# Design review: an antibody Fv against a PAAR domain-containing protein

The target is a PAAR domain-containing protein from Betaproteobacteria.

Target sequence: MIERFVITEGATTTANGKVTAASSDRWINDARVALEGDPVDCPACHSAGVIRLDGPRLSDTVDGKEVALSNDLCICKCSPPPRLVASQSFVCQTIDAD

Starting Fv, numbered sequentially along each chain: VH: QVQLQQPGTDLVKPGASVKLSCKASGYKFTVFLMHWVKQRPGQGLEWIGNIYPYRDAINQNEKFKNKATLTVDKSSSTAYMHLSSLTSEDSAVYYCAIDGGGFLYWGQGTTLTVSS VL: DIVMTQSQKFMSTSVGDRVSVTCKASQNVRNYVAWYQQKPGQSPKALIYSASKRASGVPDRFTGSGSGTDFTLTISDVQSEDLTEYFCEQDATQTVTFGGGTKLEIK

The predicted pose of the binder on its target:
């Protein structure tokens, strides 16, 4: 069992990046839930990245795009891509790891 | 909703320069990469480069390094591509586009004709 | 740079048939591949993203498959409006490259 927390606007990455916009109409507290494809600023490579899905998840979509979770990828210029770090601990998915 | 507005056509003479525009709306302009793509008649799509408005960072296809210069005006949410030393090889449709989570959202394209 | 190769520039098919368009990447791009349809005089329209996910409003007859280097767009029950051009695209490296395109024609 692993827990993957929902990513919101303003969440960070393992390279000190930040989710700069979130396209969903769903909120956790004062922050919008981020979806696959939402933008991330990456200071390590001085570029924008986008959220790409990685790893097991329960399907949870807004307008056909999956909700972003902790440890999803920031696809920027960095190799390897940085990982998203959740900034909230109220909402998560509990997933059977394989 | 995301909109990328480009002028439909532009006609220029060989040896001149042109500045193509792409006015964006419906999203947070500074935080997405703006891409430019060339398509000559009957040919495939060719990526020119992108610009990250927040940091003014540019990635460019080496083939276009001395041909195209990418800029933005953040106050008007407009991206620009300056093409210099125009030849008939530069006659093409030029698209602007942004990445929307695995695929590009495209402008309608500007048809550039370089004619003596 | 990553080269995307669509080995067949033209393919003949008939309405009602099943056709597969292929695309090969010069190096591993995971599932960061999209497929576009382009009709004459129009900008590209997204069909498939992340190798296998249909974009909003795209009919079920369009399916995408593959990962790594080998990718396929399959059109089942081809309709007359499907007889146009298809491009693959990768953006795994923040540089965008396109396949050369495959035009579907009436047999």
């Amino acid at each position: 069992m692993i827990e993957r927390f929902v990513i919101t606007e303003g969440a960070t990455t393992t390279a000190n990046g930040k989710v700069t916009a979130a396209s969903s109409d769903r909120w956790i507290n004062d922050a919008r839930v981020a979806l696959e494809g939402d933008p991330v600023d990456c200071p390590a490579c001085h570029s924008a990245g986008v959220i790409r899905l990685d790893g097991p998840r329960l399907s949870d979509t807004v307008d056909g795009k999956e909700v972003a979770l902790s440890n999803d990828l920031c696809i920027c210029k960095c190799s390897p891509p940085p990982r998203l770090v959740a900034s909230q601990s109220f909402v998560c998915q509990t997933i059977d790891a394989d | 909703q995301v909109q990328l507005q480009q002028p439909g056509t532009d006609l220029v003479k060989p040896g001149a320069s042109v500045k193509l525009s792409c006015k964006a709306s419906g999203y947070k302009f500074t935080v997405f990469l703006m891409h430019w793509v060339k398509q000559r008649p009957g040919q495939g799509l060719e990526w020119i480069g992108n610009i990250y408005p927040y940091r003014d960072a540019i990635n460019q296809n080496e083939k276009f390094k001395n041909k195209a210069t990418l800029t933005v005006d953040k106050s008007s949410s407009t991206a620009y591509m300056h093409l210099s030393s125009l030849t008939s090889e530069d006659s093409a449709v030029y698209y602007c586009a942004i990445d929307g989570g695995g695929f590009l959202y495209w402008g309608q394209g500007t048809t550039l004709t370089v004619s003596s | 740079d990553i080269v995307m190769t669509q080995s067949q520039k033209f393919m003949s098919t008939s309405v009602g048939d099943r056709v597969s368009v292929t695309c090969k990447a010069s190096q591993n791009v995971r599932n960061y591949v999209a497929w576009y349809q382009q009709k004459p005089g129009q900008s590209p329209k997204a069909l498939i993203y992340s190798a296998s996910k249909r974009a909003s409003g795209v009919p079920d007859r369009f399916t995408g498959s593959g990962s790594g280097t080998d990718f396929t767009l399959t059109i089942s029950d081809v309709q007359s409006e499907d007889l146009t051009e298809y491009f693959c695209e990768q953006d795994a490296t923040q540089t965008v490259t396109f396949g050369g395109g495959t035009k579907l024609e009436i047999k």

All structures and outcomes here come from a structure prediction model, and real binding may differ.

## VH CDR1 and the surrounding loops

The first variant changes VH phenylalanine 32 to leucine and VL lysine 53 to glutamate, and it is expected to be a stronger binder than the starting Fv. VH Phe32 rests against target Pro39, whereas the smaller leucine only grazes target Pro39 and Ala48. VL Lys53 forms a salt bridge with target Glu36, and the glutamate replacing it finds no lasting partner. These thinner contacts do not explain the gain, and neither mutation can be credited separately. Both are carried forward as the baseline.

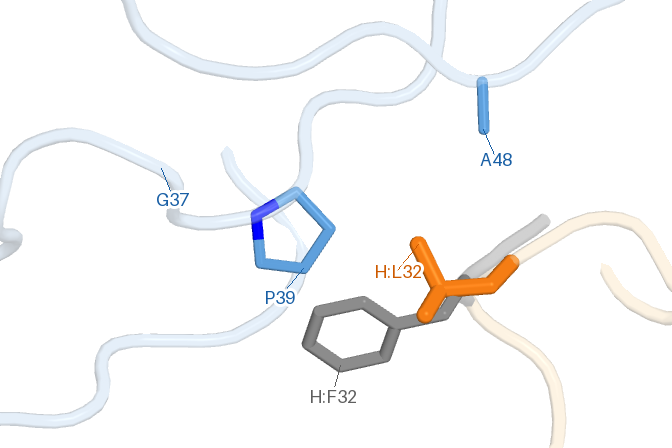
VH phenylalanine 32 to leucine, with the old side chain in gray, the new one in orange, and target Gly37, Pro39 and Ala48 in blue. These views use one predicted model apiece and draw its polar contacts as dashes; only those that persist from model to model count as bonds in the text.

Mutating VH alanine 57 to isoleucine and VH glycine 100 to arginine makes binding less likely, by the model. In the baseline, VH Ala57 brushes target His46 and VH Gly100 brushes target Val50. In the variant the Fv sits differently: the isoleucine lies against target Ser47 and Ala48, while the arginine meets target Lys65 and hydrogen bonds to it through the backbone. The added bulk may be hard to fit in the earlier orientation, though either mutation could be responsible. Neither is kept.

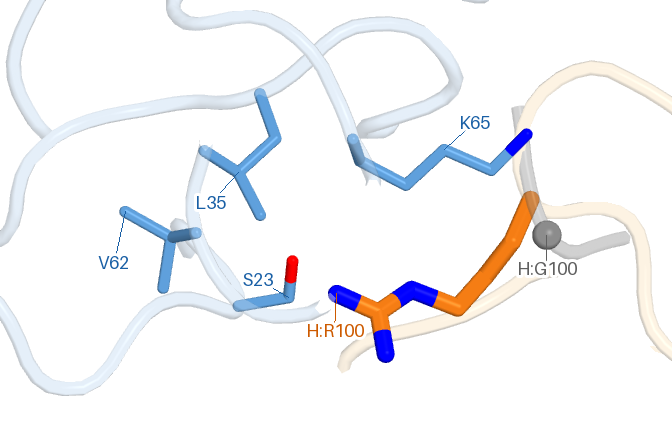
VH glycine 100 to arginine near target Ser23, Leu35, Val62 and Lys65, with the old binder laid onto the new pose.

With VH leucine 33 to aspartate as its only mutation, the next variant is expected to be a stronger binder. The leucine sits against target Ser47 and Ala48. Aspartate keeps the contact with the serine and adds a hydrogen bond to the alanine's backbone. Elsewhere, VH Leu32 settles onto target Pro39 and VH Ala57 onto target His46. A carboxylate can accept a hydrogen bond from a backbone amide, which leucine's side chain cannot, and this probably helps seat the surrounding loops. This variant becomes the baseline.

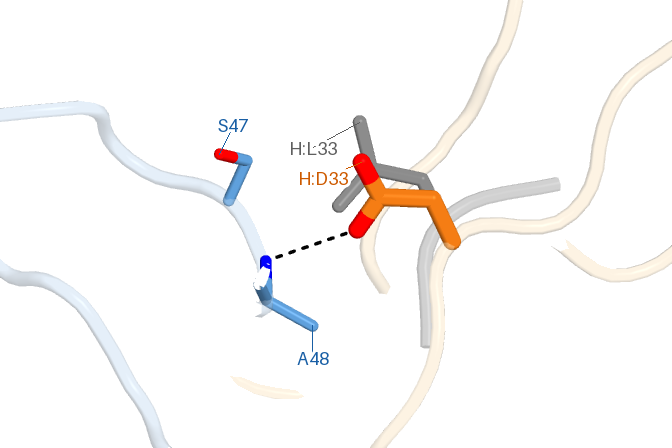
VH leucine 33 to aspartate, beside target Ser47 and Ala48.

## VH CDR2 and the surface around target Asp41

Changing VH arginine 55 to asparagine leaves the Fv far less likely to bind, by the model. VH Arg55 lies along target Asp41 and Pro43 and forms a salt bridge with the aspartate. Asparagine is shorter and neutral, and makes only a glancing contact with target His46. Because the mutation stands alone, the loss belongs to this position, most plausibly through the missing charge and reach. The baseline keeps its arginine.

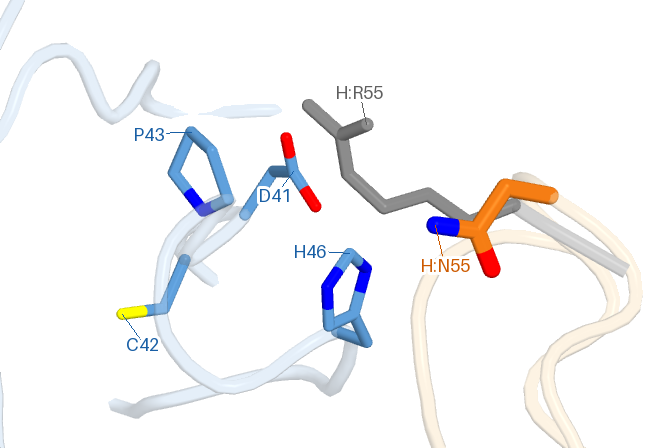
VH arginine 55 to asparagine, with target Asp41, Cys42, Pro43 and His46.

A variant combining VH aspartate 33 to leucine with VH arginine 55 to asparagine is expected to be a much weaker binder. It removes both the side chain that bonds to the backbone of target Ala48 and the one that pairs with target Asp41, and the model cannot place the Fv with confidence. The result agrees with the single mutations, which favor aspartate and arginine at these positions. The baseline stands.

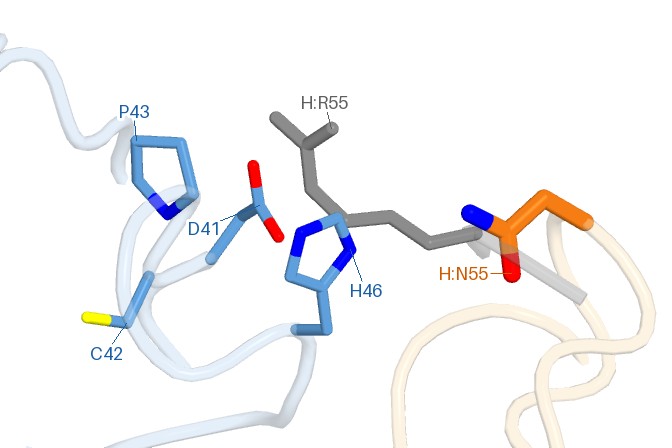
VH arginine 55 to asparagine near target Asp41, Pro43 and His46, with the variant laid onto the baseline pose.

VH tyrosine 52 to glycine, together with VL tyrosine 49 to glutamine, makes binding much less likely in the model. VH Tyr52 hydrogen bonds to target Asp41 and fits against that residue and target His46, Ser47 and Ala48. VL Tyr49, in the framework, has no persistent contact with the target. No reliable bound arrangement emerges. Losing the VH ring and its hydroxyl is the more direct explanation, although the framework mutation could act indirectly. Both are dropped.

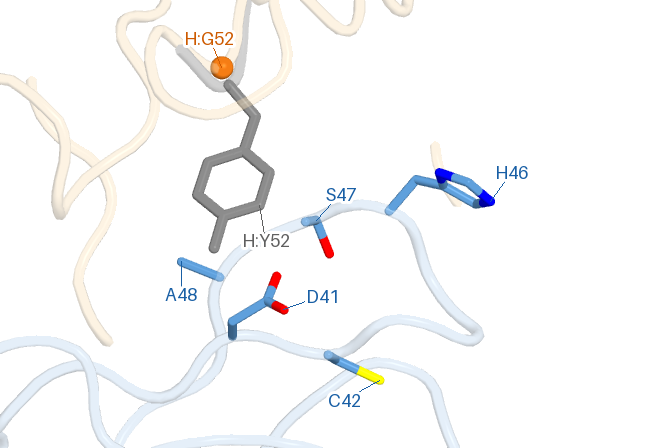
VH tyrosine 52 to glycine, overlaid on the baseline pose beside target Asp41, His46, Ser47 and Ala48.

The next variant takes VH valine 31 to threonine and VH arginine 55 to asparagine, and a much weaker binder is expected. VH Val31 nestles against target Thr20 and Pro39, and threonine has a similar shape but swaps a methyl group for a hydroxyl. The complex is too uncertain for new contacts to be read. Since the asparagine is very costly by itself, this says little about threonine. The baseline is unchanged.

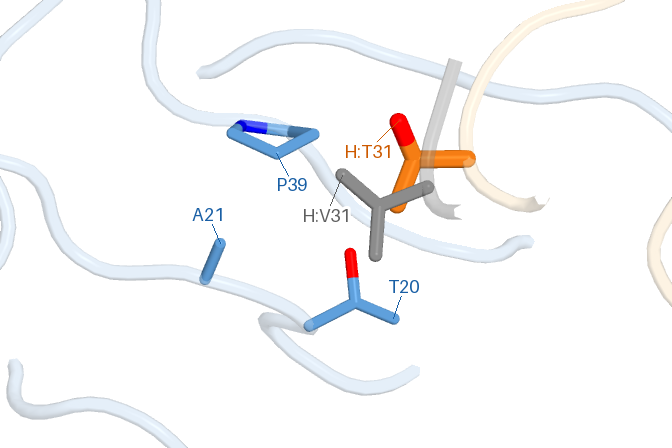
VH valine 31 to threonine, with target Thr20, Ala21 and Pro39.

Pairing VH tyrosine 52 to phenylalanine with VL arginine 30 to tryptophan gives an Fv that the model finds far less likely to bind. Phenylalanine lacks the hydroxyl that bonds to target Asp41. Tryptophan puts a rigid ring in place of a flexible arginine that hydrogen bonds to the backbone of target Lys77 and Cys78. The variant has no dependable placement, and either loss of polar groups could be the cause. It is set aside.

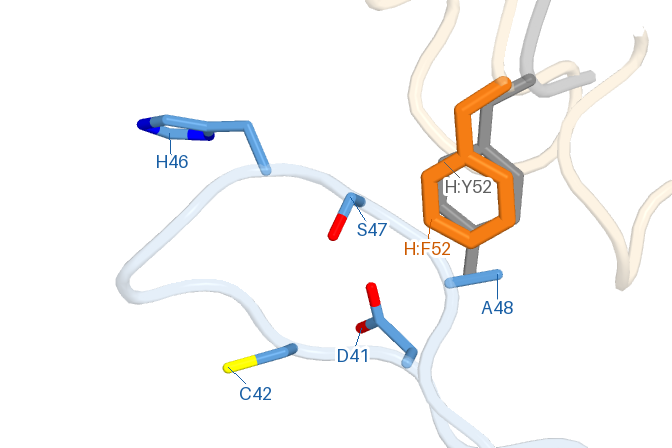
VH tyrosine 52 to phenylalanine, facing target Asp41, His46, Ser47 and Ala48.

When VH arginine 55 to asparagine accompanies VL threonine 93 to aspartate, the Fv is expected to be a far weaker binder. The asparagine again gives up the salt bridge to target Asp41 and only skims target His46. VL residue 93 lightly touches target Lys77 before and after, so the new negative charge gains no salt bridge in return. VL Gln94 also loses its hydrogen bond to the backbone of target Cys45. Neither mutation is retained.

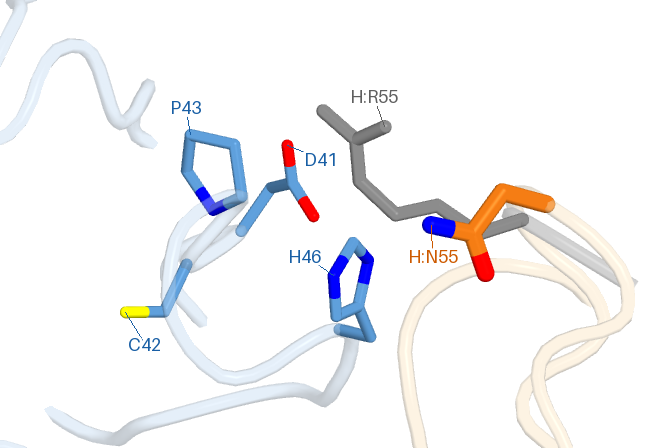
VH arginine 55 to asparagine, next to target Asp41, Pro43 and His46.

VH tyrosine 52 to asparagine plus VH arginine 55 to proline makes binding far less likely, by the model. Both original side chains engage target Asp41, one by a hydrogen bond and the other by a salt bridge. Asparagine is polar but probably too short to stand in for tyrosine, while proline has no charge and may bend the loop. The model settles on no convincing complex, and the baseline stays.

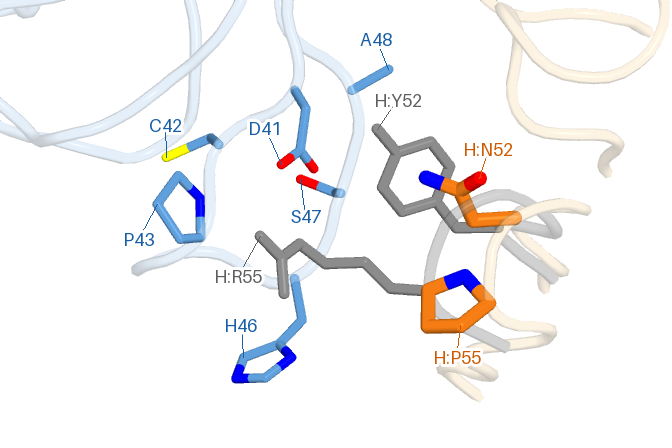
VH tyrosine 52 to asparagine and arginine 55 to proline, laid onto the baseline pose near target Asp41, Pro43, His46, Ser47 and Ala48.

## VH CDR2 alongside VH CDR3 and the VL loops

A variant with VH tyrosine 52 to phenylalanine and VH glycine 101 to proline is expected to be a much weaker binder. The phenylalanine ring still lies against target Asp41, His46, Ser47 and Ala48, but the hydrogen bond is gone. Proline presses on target Val50, which the glycine only brushed, while VH Leu32 comes away from target Pro39 and VL Tyr32 from target Ile75. The missing hydroxyl may matter, as may a stiffer VH CDR3. Neither mutation goes forward.

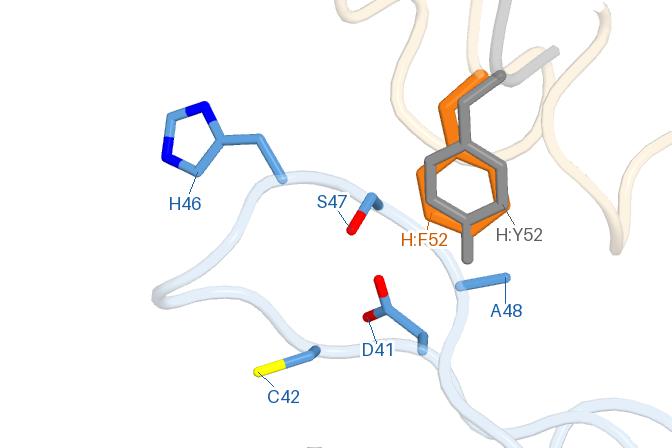
VH tyrosine 52 to phenylalanine, with target Asp41, Cys42, His46, Ser47 and Ala48.

Changing VH arginine 55 to lysine and VH leucine 104 to methionine is expected to give a weaker binder. Lysine preserves the salt bridge to target Asp41 but loses arginine's close fit against that residue and target Pro43. VH residue 104 has no consistent target contact in either form. The loss is smaller than with asparagine at VH 55, suggesting that charge supplies part of arginine's value and its broad guanidinium group adds more. An indirect effect of the methionine remains possible. The baseline holds.

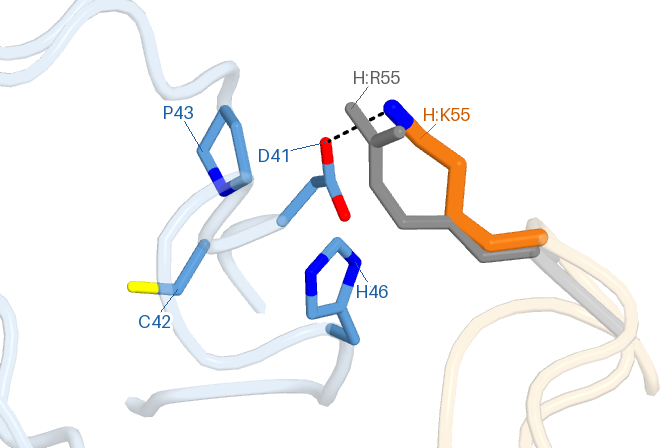
VH arginine 55 to lysine, beside target Asp41, Pro43 and His46.

With VH tyrosine 52 to isoleucine and VL threonine 93 to arginine, the Fv is much less likely to bind, by the model. Isoleucine offers neither the flat ring nor the hydroxyl that VH Tyr52 presents to target Asp41. The arginine adds positive charge at a position that grazes target Lys77, where it might be repelled. Both explanations are tentative because the model gives no trustworthy placement. The variant is not adopted.

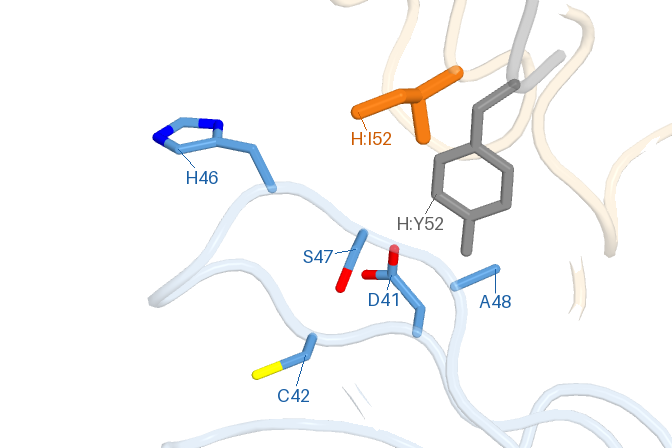
VH tyrosine 52 to isoleucine, near target Asp41, His46, Ser47 and Ala48.

Combining VH tyrosine 52 to phenylalanine with VL tyrosine 32 to leucine is expected to produce a far weaker binder. Phenylalanine again keeps the ring contacts without the hydrogen bond to target Asp41. VL Tyr32 covers target Ile75 and Cys76 and bonds to the cysteine's backbone, whereas leucine scarcely reaches either. VL Asp91 also loses its backbone hydrogen bond to target Lys77. Both chains give up contacts, so the cost cannot be assigned to one mutation. Both tyrosines stay.

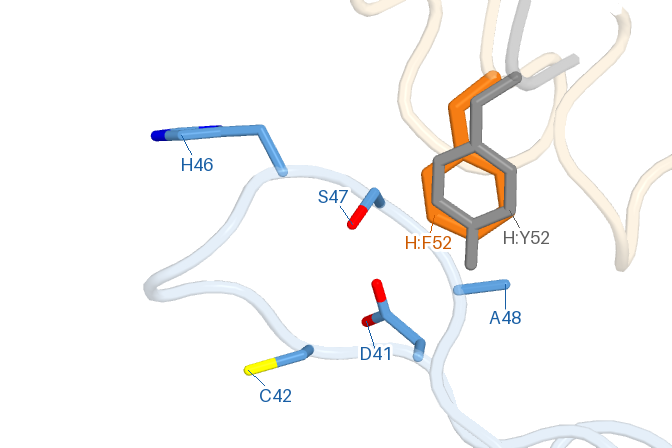
VH tyrosine 52 to phenylalanine, shown against target Asp41, His46, Ser47 and Ala48.

For VH arginine 55 to phenylalanine with VL aspartate 91 to serine, the model finds binding far less likely. Each mutation removes the charge behind a salt bridge: VH Arg55 pairs with target Asp41, and VL Asp91 with target Lys77. The position of the Fv becomes uncertain. Neutral side chains presumably cannot replace these pairings, though the serine's share of the loss is unknown. The baseline remains as it is.

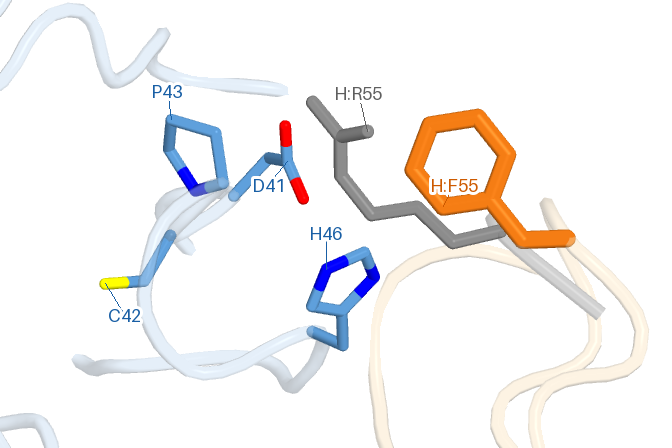
VH arginine 55 to phenylalanine, superposed on the baseline pose with target Asp41, Pro43 and His46.

Mutating VH tyrosine 54 to glycine is expected to make a much weaker binder. The tyrosine hydrogen bonds to target Lys18 and leans on target Thr20 and Asp41, while glycine holds no stable contact. The effects spread: VH Lys28 loses its salt bridge to target Glu9 and its bond to the backbone of target Thr20, and VH Asp33 lifts off target Ser47. A new hydrogen bond from VL Arg30 to target Ser79 does not compensate. The tyrosine therefore seems to help position VH CDR1 as well as make its own contacts, and the baseline keeps it.

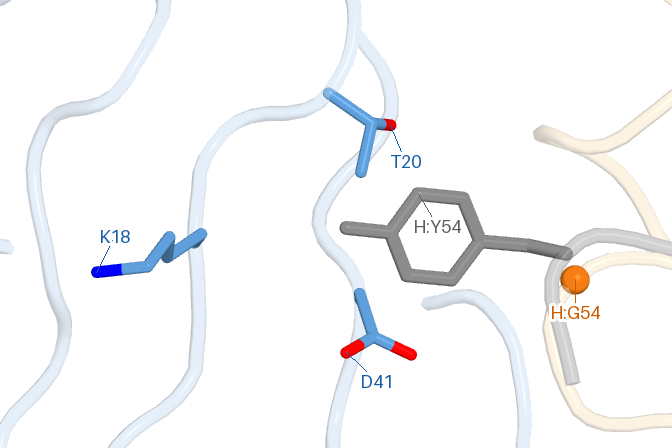
VH tyrosine 54 to glycine, with target Lys18, Thr20 and Asp41.

## The interface as a whole

The best design carries VH phenylalanine 32 to leucine, VH leucine 33 to aspartate and VL lysine 53 to glutamate. It is expected to be a much stronger binder than the starting Fv, and its interface is predicted with confidence.

Final Fv: VH: QVQLQQPGTDLVKPGASVKLSCKASGYKFTVLDMHWVKQRPGQGLEWIGNIYPYRDAINQNEKFKNKATLTVDKSSSTAYMHLSSLTSEDSAVYYCAIDGGGFLYWGQGTTLTVSS VL: DIVMTQSQKFMSTSVGDRVSVTCKASQNVRNYVAWYQQKPGQSPKALIYSASERASGVPDRFTGSGSGTDFTLTISDVQSEDLTEYFCEQDATQTVTFGGGTKLEIK

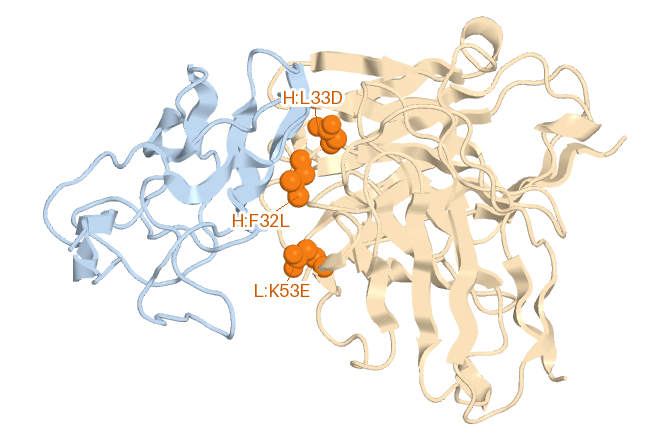
The final complex, with the target in pale blue, the Fv in pale orange and the side chains that differ from the start as orange spheres.

The predictions favor a binder that surrounds target Asp41 with VH CDR2: tyrosines at VH 52 and 54, each offering a ring and a hydroxyl, and arginine at VH 55 for charge and reach. Single mutations support VH Tyr54 and Arg55, while the case for VH Tyr52 rests on consistent losses in paired mutations. In VH CDR1, they favor aspartate over leucine at 33, facing the backbone of target Ala48. VH Leu32 and VL Glu53 are supported only as a pair.

In the model, VL Arg30, Tyr32 and Asp91 hold the target stretch from Ile75 to Cys78 through hydrogen bonds, an aromatic surface and a salt bridge. They are reasonable to preserve, although none is tested alone. The predictions argue against shortening or neutralizing VH Arg55, stripping down either VH CDR2 tyrosine, or adding bulk at VH 57 and 100 together.